# Reading a minibinder interface, mutation by mutation

Our starting design was a helical minibinder of 73 residues, modelled against the ribonuclease P protein component of Candidatus Cloacimonadota. It met the target with its second helix, its third helix and the loop between them.

Target sequence: MVRWITSHAEYTEFRNPDFYFRTANFYVPVLIRIGEAALGITNSRRIGNAVRRNLLKRRIKAWIHQNEGQIPDGFKLVLVSKSGAGQLSWQDLCNQLSTLCSMLQKRATS

Starting binder: SEAEERAIKRRLFAEMLAEIERIVGRELSQSVIDTAYGLFASIPLEGNEEDDKDVALDIILAFAQAFEEEGRQ

This is the structural model for those sequences.
């Protein structure tokens, strides 16, 4: 269903993204790639201490796990956190992730 | 123009990269620099220089952190 990006080599593929999305708290570079959907999460030290960064990562992973059907195959993407992402409410996080999935689905059908 | 926007992007990225490297006391790897610049260059400028610097800062620090986390014990 959804594979997680963790290696340096795979992250460097994003130096030339095919396109990007932008939400209030994320920059989202996207690559068009045959295969299962793959996601990465990067949290800068500007969003907070290690506890806050890990909490955000866990909440994103939890949402993705519950909503894998909303993420089309054929893309790799990275959620690059903006400053302020560590302060997101659960509802606002869910709303932004849902919007991202909708935008990605529109690209998959064009 | 696109050439002017590219020149502004290069300048802002270079300024923020230099600031980060000065604060941390070391150079970031070429992999981090290339990845961060590629993403930053793909994003249109907002037109406010401080906001555009924040975009570069966020991106550089995010990829620096991602690469460090994979390498940490």

Binder residues L39, I43, V55 and I59 covered a patch formed by target Y20, Y27 and P29, while binder F63, A66 and F67 lay over the region around target Y11 and T42. Acidic binder side chains formed salt bridges with target R22, R45, R46 and K57.

Every structure and binding outcome here was predicted by computer, and none was measured. Each step was made on the best design so far, which we will call the current lead.

## Step 1: A62F/E70D

A62F/E70D rendered the binder less potent in the prediction. A62 had grazed target T42, S44 and V80, while E70 had rested on target S7 and H8 and hydrogen-bonded to the H8 backbone. The variant could not be placed reliably. Crowding by phenylalanine was plausible, but neither mutation was tested alone, and the starting design stayed.

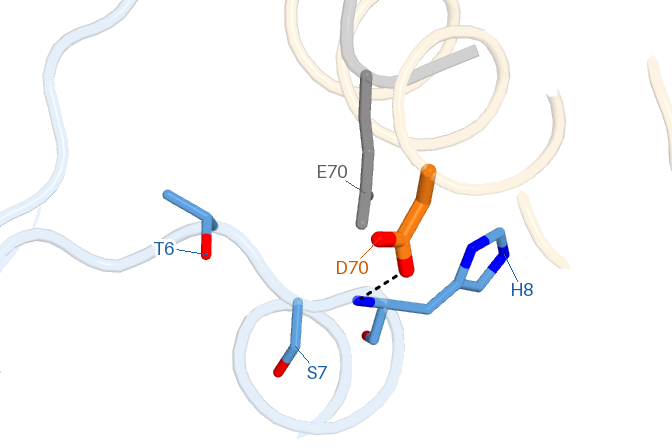
E70D beside target T6, S7 and H8, with the old side chain in gray, the new one in orange and target residues in blue. These views use one predicted model apiece and draw its polar contacts as dashes; the discussion ignores those that don't recur across predictions.

## Step 2: V55A/A62G

For V55A/A62G, the predicted consequence for complex formation was a large gain. Alanine at 55 kept valine's contact with target Y27, and glycine at 62 still brushed target T42 and S44. Elsewhere, hydrogen bonds appeared from the binder's P44 backbone to target R22 and from binder D58 to the backbone of target S83, and binder F63 reached target Y11. Smaller side chains may have let the third helix settle closer. This variant became the current lead.

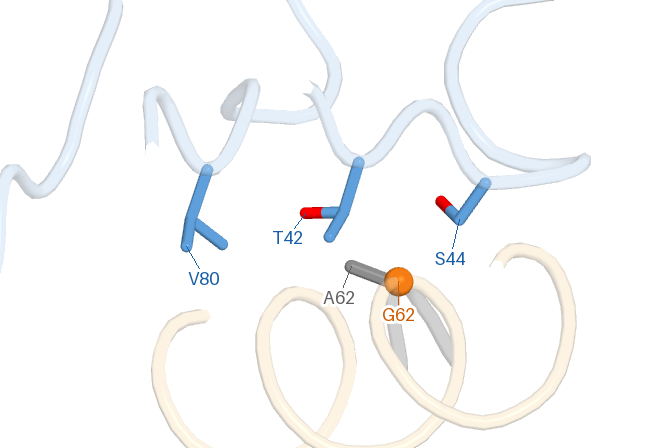
A62G with target T42, S44 and V80.

## Step 3: G38S/E68S

The G38S/E68S variant was expected to bind far less tightly than the current lead. In the second helix, G38 had only skimmed target R15 and P17, whereas serine pressed against R15. Position 68 traded a faint contact with target R45 for one with H8, and binder T35 left target T12. Either added bulk at 38 or lost negative charge at 68 could have been responsible.

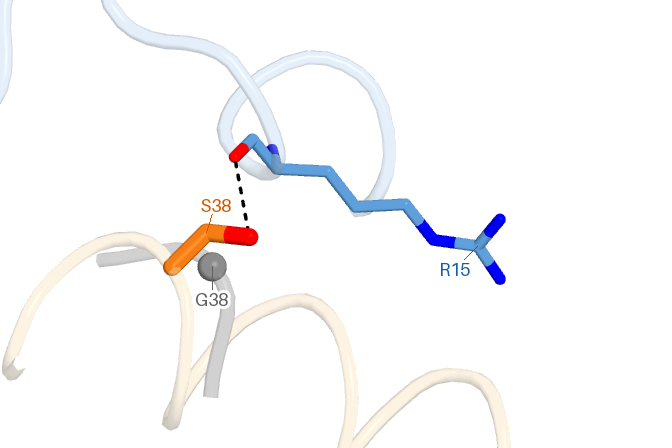
G38S with target R15.

## Step 4: A66G

A66G made the binder far less potent in the model. Alanine had sat against target Y11 and T42, and with glycine no dependable arrangement of the complex emerged. Losing the methyl group probably cost both nonpolar contact and stability in the third helix.

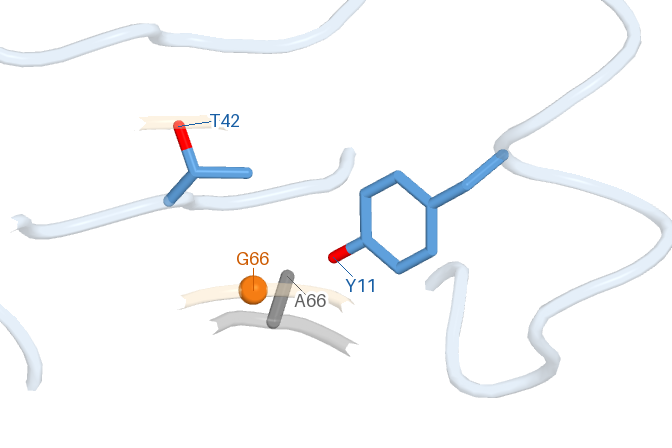
A66G with target Y11 and T42.

## Step 5: A55V

The computed effect of A55V on complex formation was a loss. Both side chains touched target Y27, but restoring valine removed the hydrogen bond between the binder's P44 backbone and target R22. This reversal isolated part of step 2: alanine at 55 contributed in its own right, perhaps because branched valine held the neighboring loop in a poorer position.

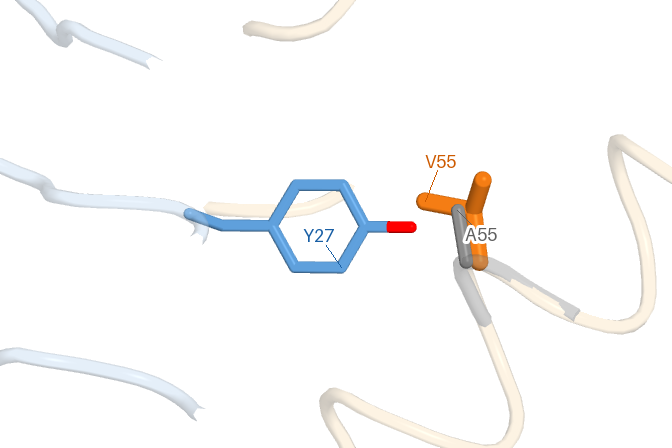
A55V with target Y27.

## Step 6: L57Y/A66L

The L57Y/A66L variant was predicted to bind about as well as the current lead. Tyrosine took over leucine's place against target R46, and L66 kept alanine's partners, target Y11 and T42. Binder F63 lost those same partners, while binder Q65 gained target S44 and binder T35 shifted from target T12 to R15. The extra bulk seemed merely to redistribute contact, and the pair was not kept.

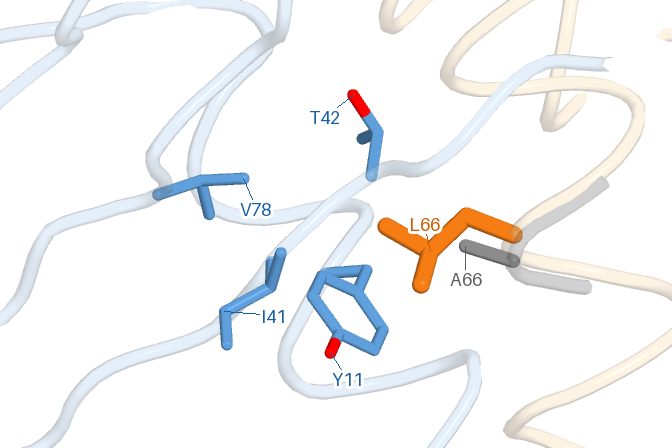
A66L with target Y11, I41, T42 and V78.

## Step 7: E46R/D58E

E46R/D58E lowered the binder's predicted potency. In the binder's loop, E46 had formed a salt bridge with target R22, and arginine instead put positive charge near target R22 and K82. The longer acid at 58 gained hydrogen bonds to target Y27 and S83 but gave up the salt bridge to target R46. The new bonds apparently could not repay the poorer charge pairing.

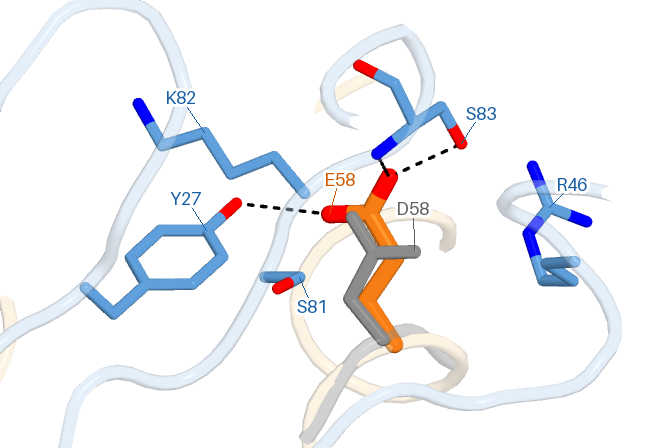
D58E with target Y27, R46, K82 and S83.

## Step 8: T35I/I43E

For T35I/I43E, the modelled result was a large loss in complex formation. T35 had leaned on target T12, and I43 on target Y20 and Y27. The variant had no trustworthy placement, so its contacts could not be read. Putting a carboxylate against those aromatic rings was a likely cost, though this step could not separate the mutations.

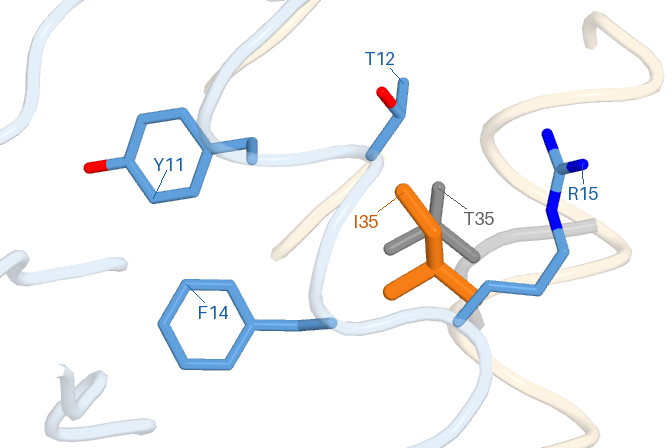
T35I with target Y11, T12, F14 and R15.

## Step 9: A55W

The A55W variant was expected to bind less tightly than the current lead. Tryptophan reached beyond target Y27 to F26 and K82, and binder L39 gained contacts with target R15 and P17. However, binder F63 came away from target T42 and V80. Together with the valine result, this suggested that bulk at 55 disturbed the fit elsewhere.

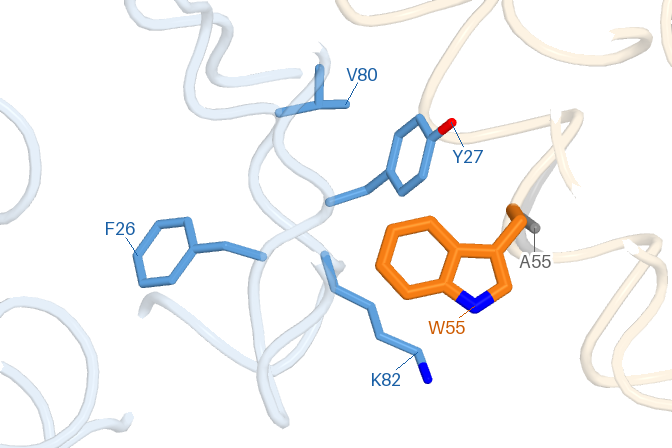
A55W with target F26, Y27, V80 and K82.

## Step 10: T35I/N48E

T35I/N48E left the binder less potent in the prediction. Isoleucine added target Y11 to threonine's contact with T12, while loop position 48 had no lasting contact before or after. Binder F63 gained target V78, but binder F67 lost target T12, and binder E69 lost its salt bridge to target K57. Isoleucine may have nudged the end of the third helix, although an effect of N48E remained possible.

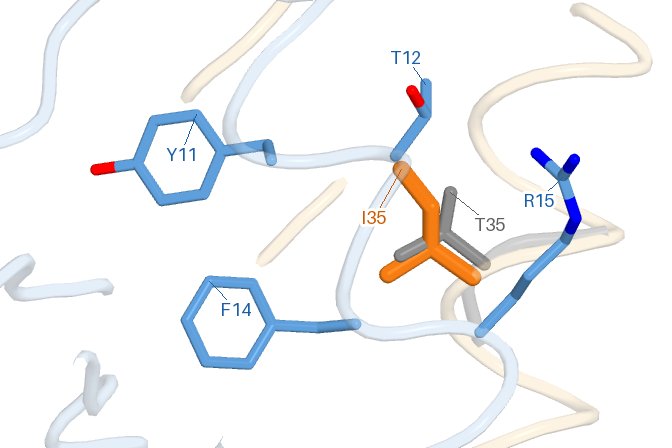
T35I beside target Y11, T12, F14 and R15.

## Step 11: L57H/F67Y

L57H/F67Y made essentially no difference to predicted complex formation. Histidine stayed against target R46 and added a hydrogen bond to it. F67 had lain against target H8, Y11 and T12, and tyrosine occupied the same site with hydrogen bonds to H8 and T12. Binder P44 lost its bond to target R22. Polar groups must give up water to bond at an interface, which may explain the even trade. The current lead stayed.

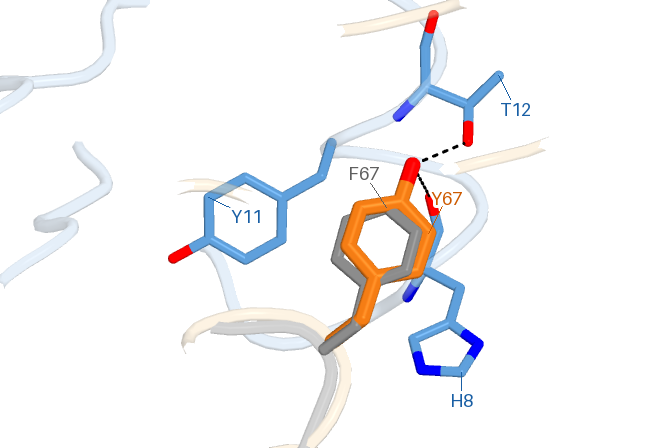
F67Y with target H8, Y11 and T12.

## Step 12: L61I/E68Q

The L61I/E68Q variant was computed to bind less tightly than the current lead. Isoleucine kept leucine's contact with target R46 and added S44, while glutamine lost glutamate's glancing contact with target R45. These small shifts did not explain the result, though, as in step 3, an acid had been removed near a basic surface.

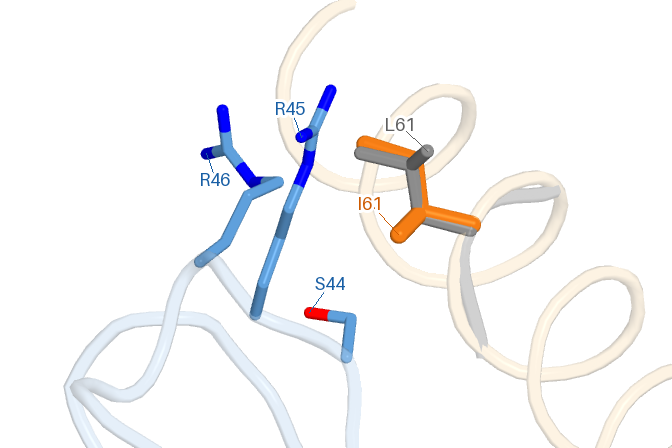
L61I with target S44, R45 and R46.

## Step 13: G62S

G62S reduced the binder's modelled potency. Like glycine, serine lightly touched target T42 and S44, and it also approached V80 and S81. The binder's D54 backbone gained a hydrogen bond to target R46, but binder F63 lost target T42. A hydroxyl without a bonding partner, and with little packing to compensate, may have been the cost.

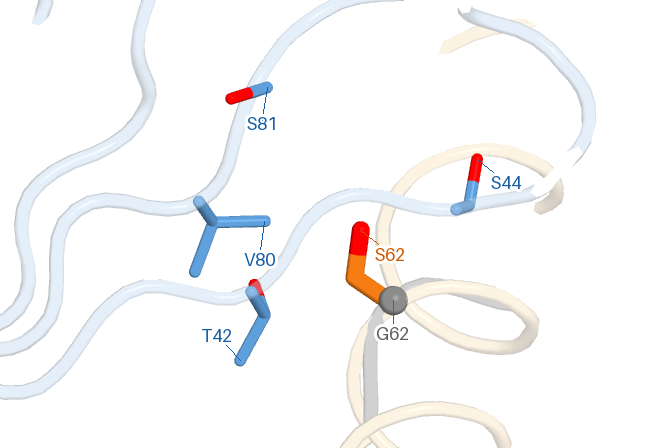
G62S with target T42, S44, V80 and S81.

## Step 14: E70A

For E70A, the predicted consequence for complex formation was a gain. Alanine remained against target S7 and H8. Glutamate's hydrogen bond to the H8 backbone went, but the backbone of binder G71 now bonded to that histidine, and binder F63 reached target V78. Binder T35, S42 and P44 lost links to target T12, P17 and R22, respectively. A short, helix-favoring residue may have seated the helix end better, and E70A joined the current lead.

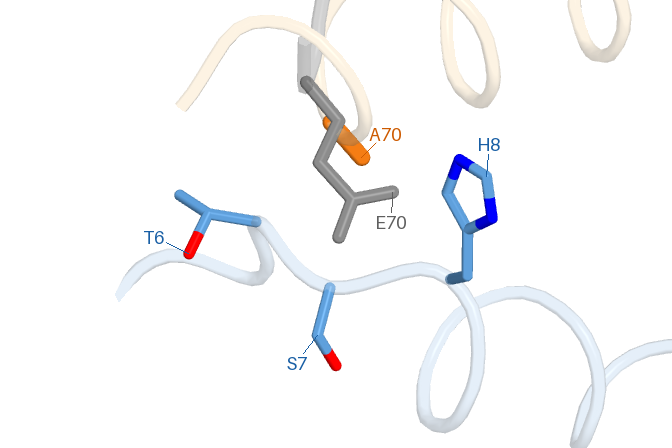
E70A with target T6, S7 and H8.

## Step 15: D54W/G62T

The D54W/G62T variant was expected to bind about as tightly as the current lead. Tryptophan replaced the salt bridge to target R46 with packing, and threonine settled on target V80, which glycine had not reached. The binder's second helix gained contact with target R15 and P17, while binder I43 lost target Y27 and binder D58 lost target K82 and S83. Position 62 could therefore accept a larger residue, at least alongside D54W. Neither mutation was carried forward.

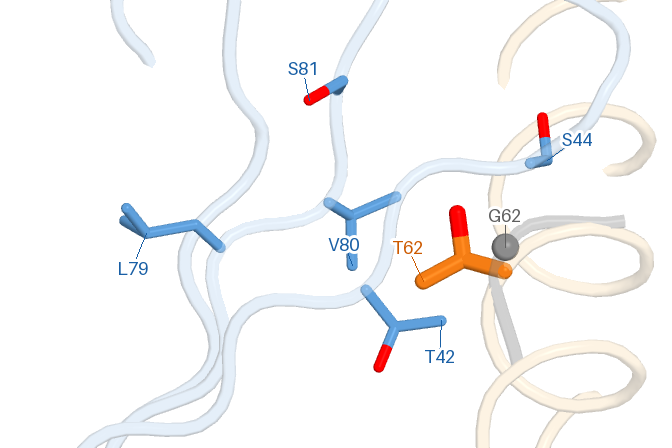
G62T with target T42, S44, V80 and S81.

## Step 16: L39V

L39V rendered the binder more potent in the model. Leucine had contacted target P29, and valine engaged F14 as well. Nearby, binder S42 returned to target P17, while binder P44 regained its backbone hydrogen bond to target R22 and binder E46 lay against that arginine. The shorter hydrophobic side chain seemed to let the second helix and loop fit more snugly. L39V was kept.

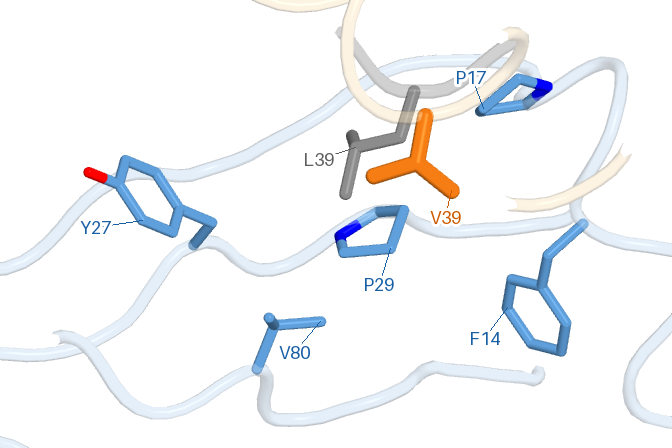
L39V with target F14, P17, Y27, P29 and V80.

## Step 17: V39L/I43E

The computed effect of V39L/I43E on complex formation was a large loss. Leucine kept target P29 but exchanged F14 for Y20. Glutamate at 43 kept target Y20 but lost Y27, and binder F63 left target V78. Reversing the previous step presumably explained part of the drop. Still, both variants carrying I43E had fared very poorly, suggesting that these tyrosines preferred a nonpolar partner.

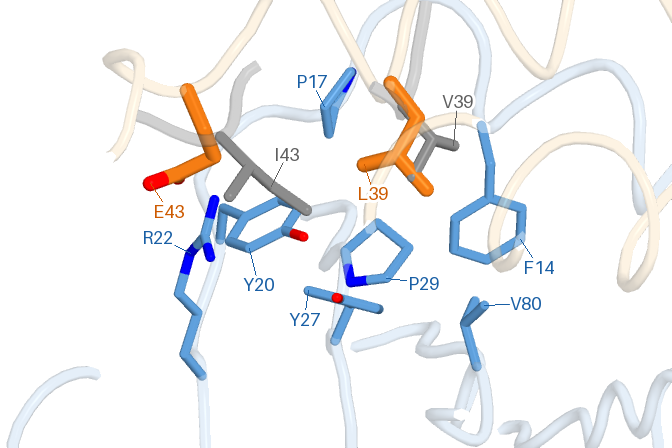
V39L/I43E with target F14, Y20, Y27, P29 and their neighbors.

## Step 18: I20A/S42V

The I20A/S42V variant was predicted to bind more tightly than the current lead. At the end of the second helix, S42 had touched target P17, and valine spanned both P17 and Y20. Binder position 20, in the first helix, had no persistent target contact in either form. Wider hydrophobic coverage by valine was the simpler explanation, but an indirect effect of I20A could not be excluded. Both were carried forward.

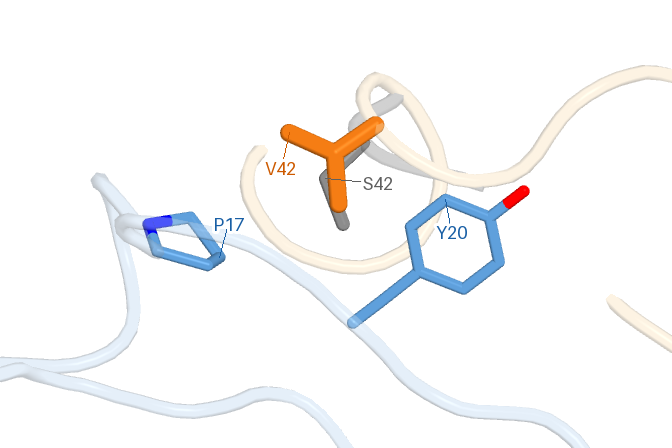
S42V with target P17 and Y20.

## Step 19: I23V

I23V left the binder's predicted potency about the same. In the first helix, I23 had just reached target R45, and valine made no sustained contact. Binder L61 also slipped off target S44. These contacts seemed to matter little, and the mutation was not kept.

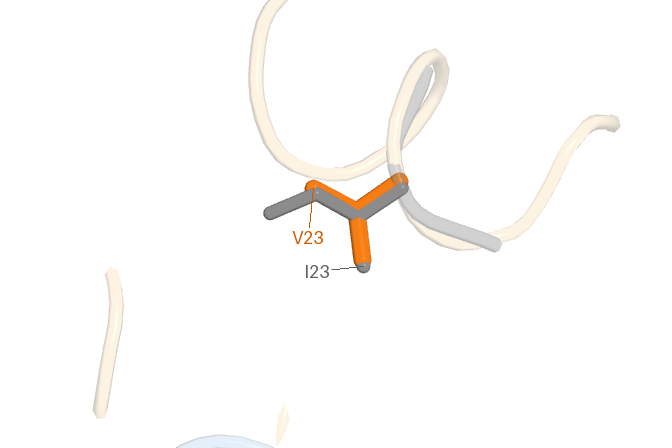
I23V, with no target residue close enough to be drawn.

## The resulting design: I20A/L39V/S42V/V55A/A62G/E70A

The best design overall came from step 18. It was predicted to bind far better than the start, with a confidently modelled interface.

Final binder: SEAEERAIKRRLFAEMLAEAERIVGRELSQSVIDTAYGVFAVIPLEGNEEDDKDAALDIILGFAQAFEEAGRQ

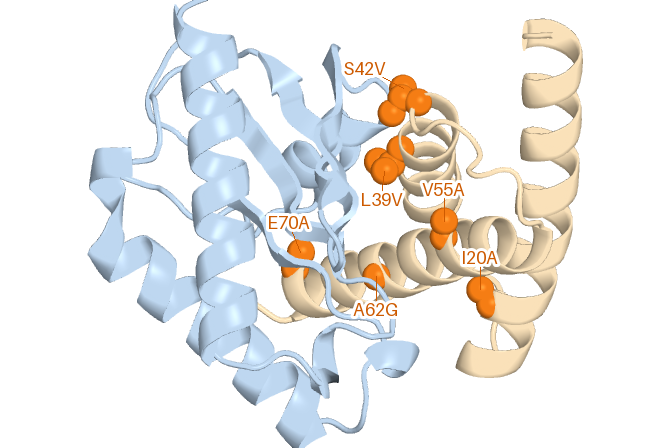
The whole final complex, with the target in pale blue, the binder in pale orange and side chains that differ from the start as orange spheres.

So what did this target want? The predictions favored a nonpolar center. Binder V39, V42, I43 and I59 covered the patch of target F14, P17, Y20, Y27 and P29. Binder F63 lay across target Y11, T42, V78 and V80, and an aromatic ring at 67 met target H8, Y11 and T12. Between these, the predictions favored small residues: alanine at binder positions 55 and 70, at least a methyl group at 66, and glycine at 62, although threonine was tolerated there alongside D54W.

Around that center, they favored acids facing the target's basic residues, with binder E46, D58 and E69 paired to target R22, R46 and K57. Binder positions 54 and 57 appeared more forgiving.

The clearest things to avoid were bulk at 55, serine at 62 and glycine at 66. Paired mutations also cautioned, less directly, against isoleucine at 35, serine at 38, an acid at 43, a positive charge at 46, phenylalanine at 62 and loss of the acid at 68. Overall, the predictions favored side chains that let their neighbors fit over those that simply added contacts of their own.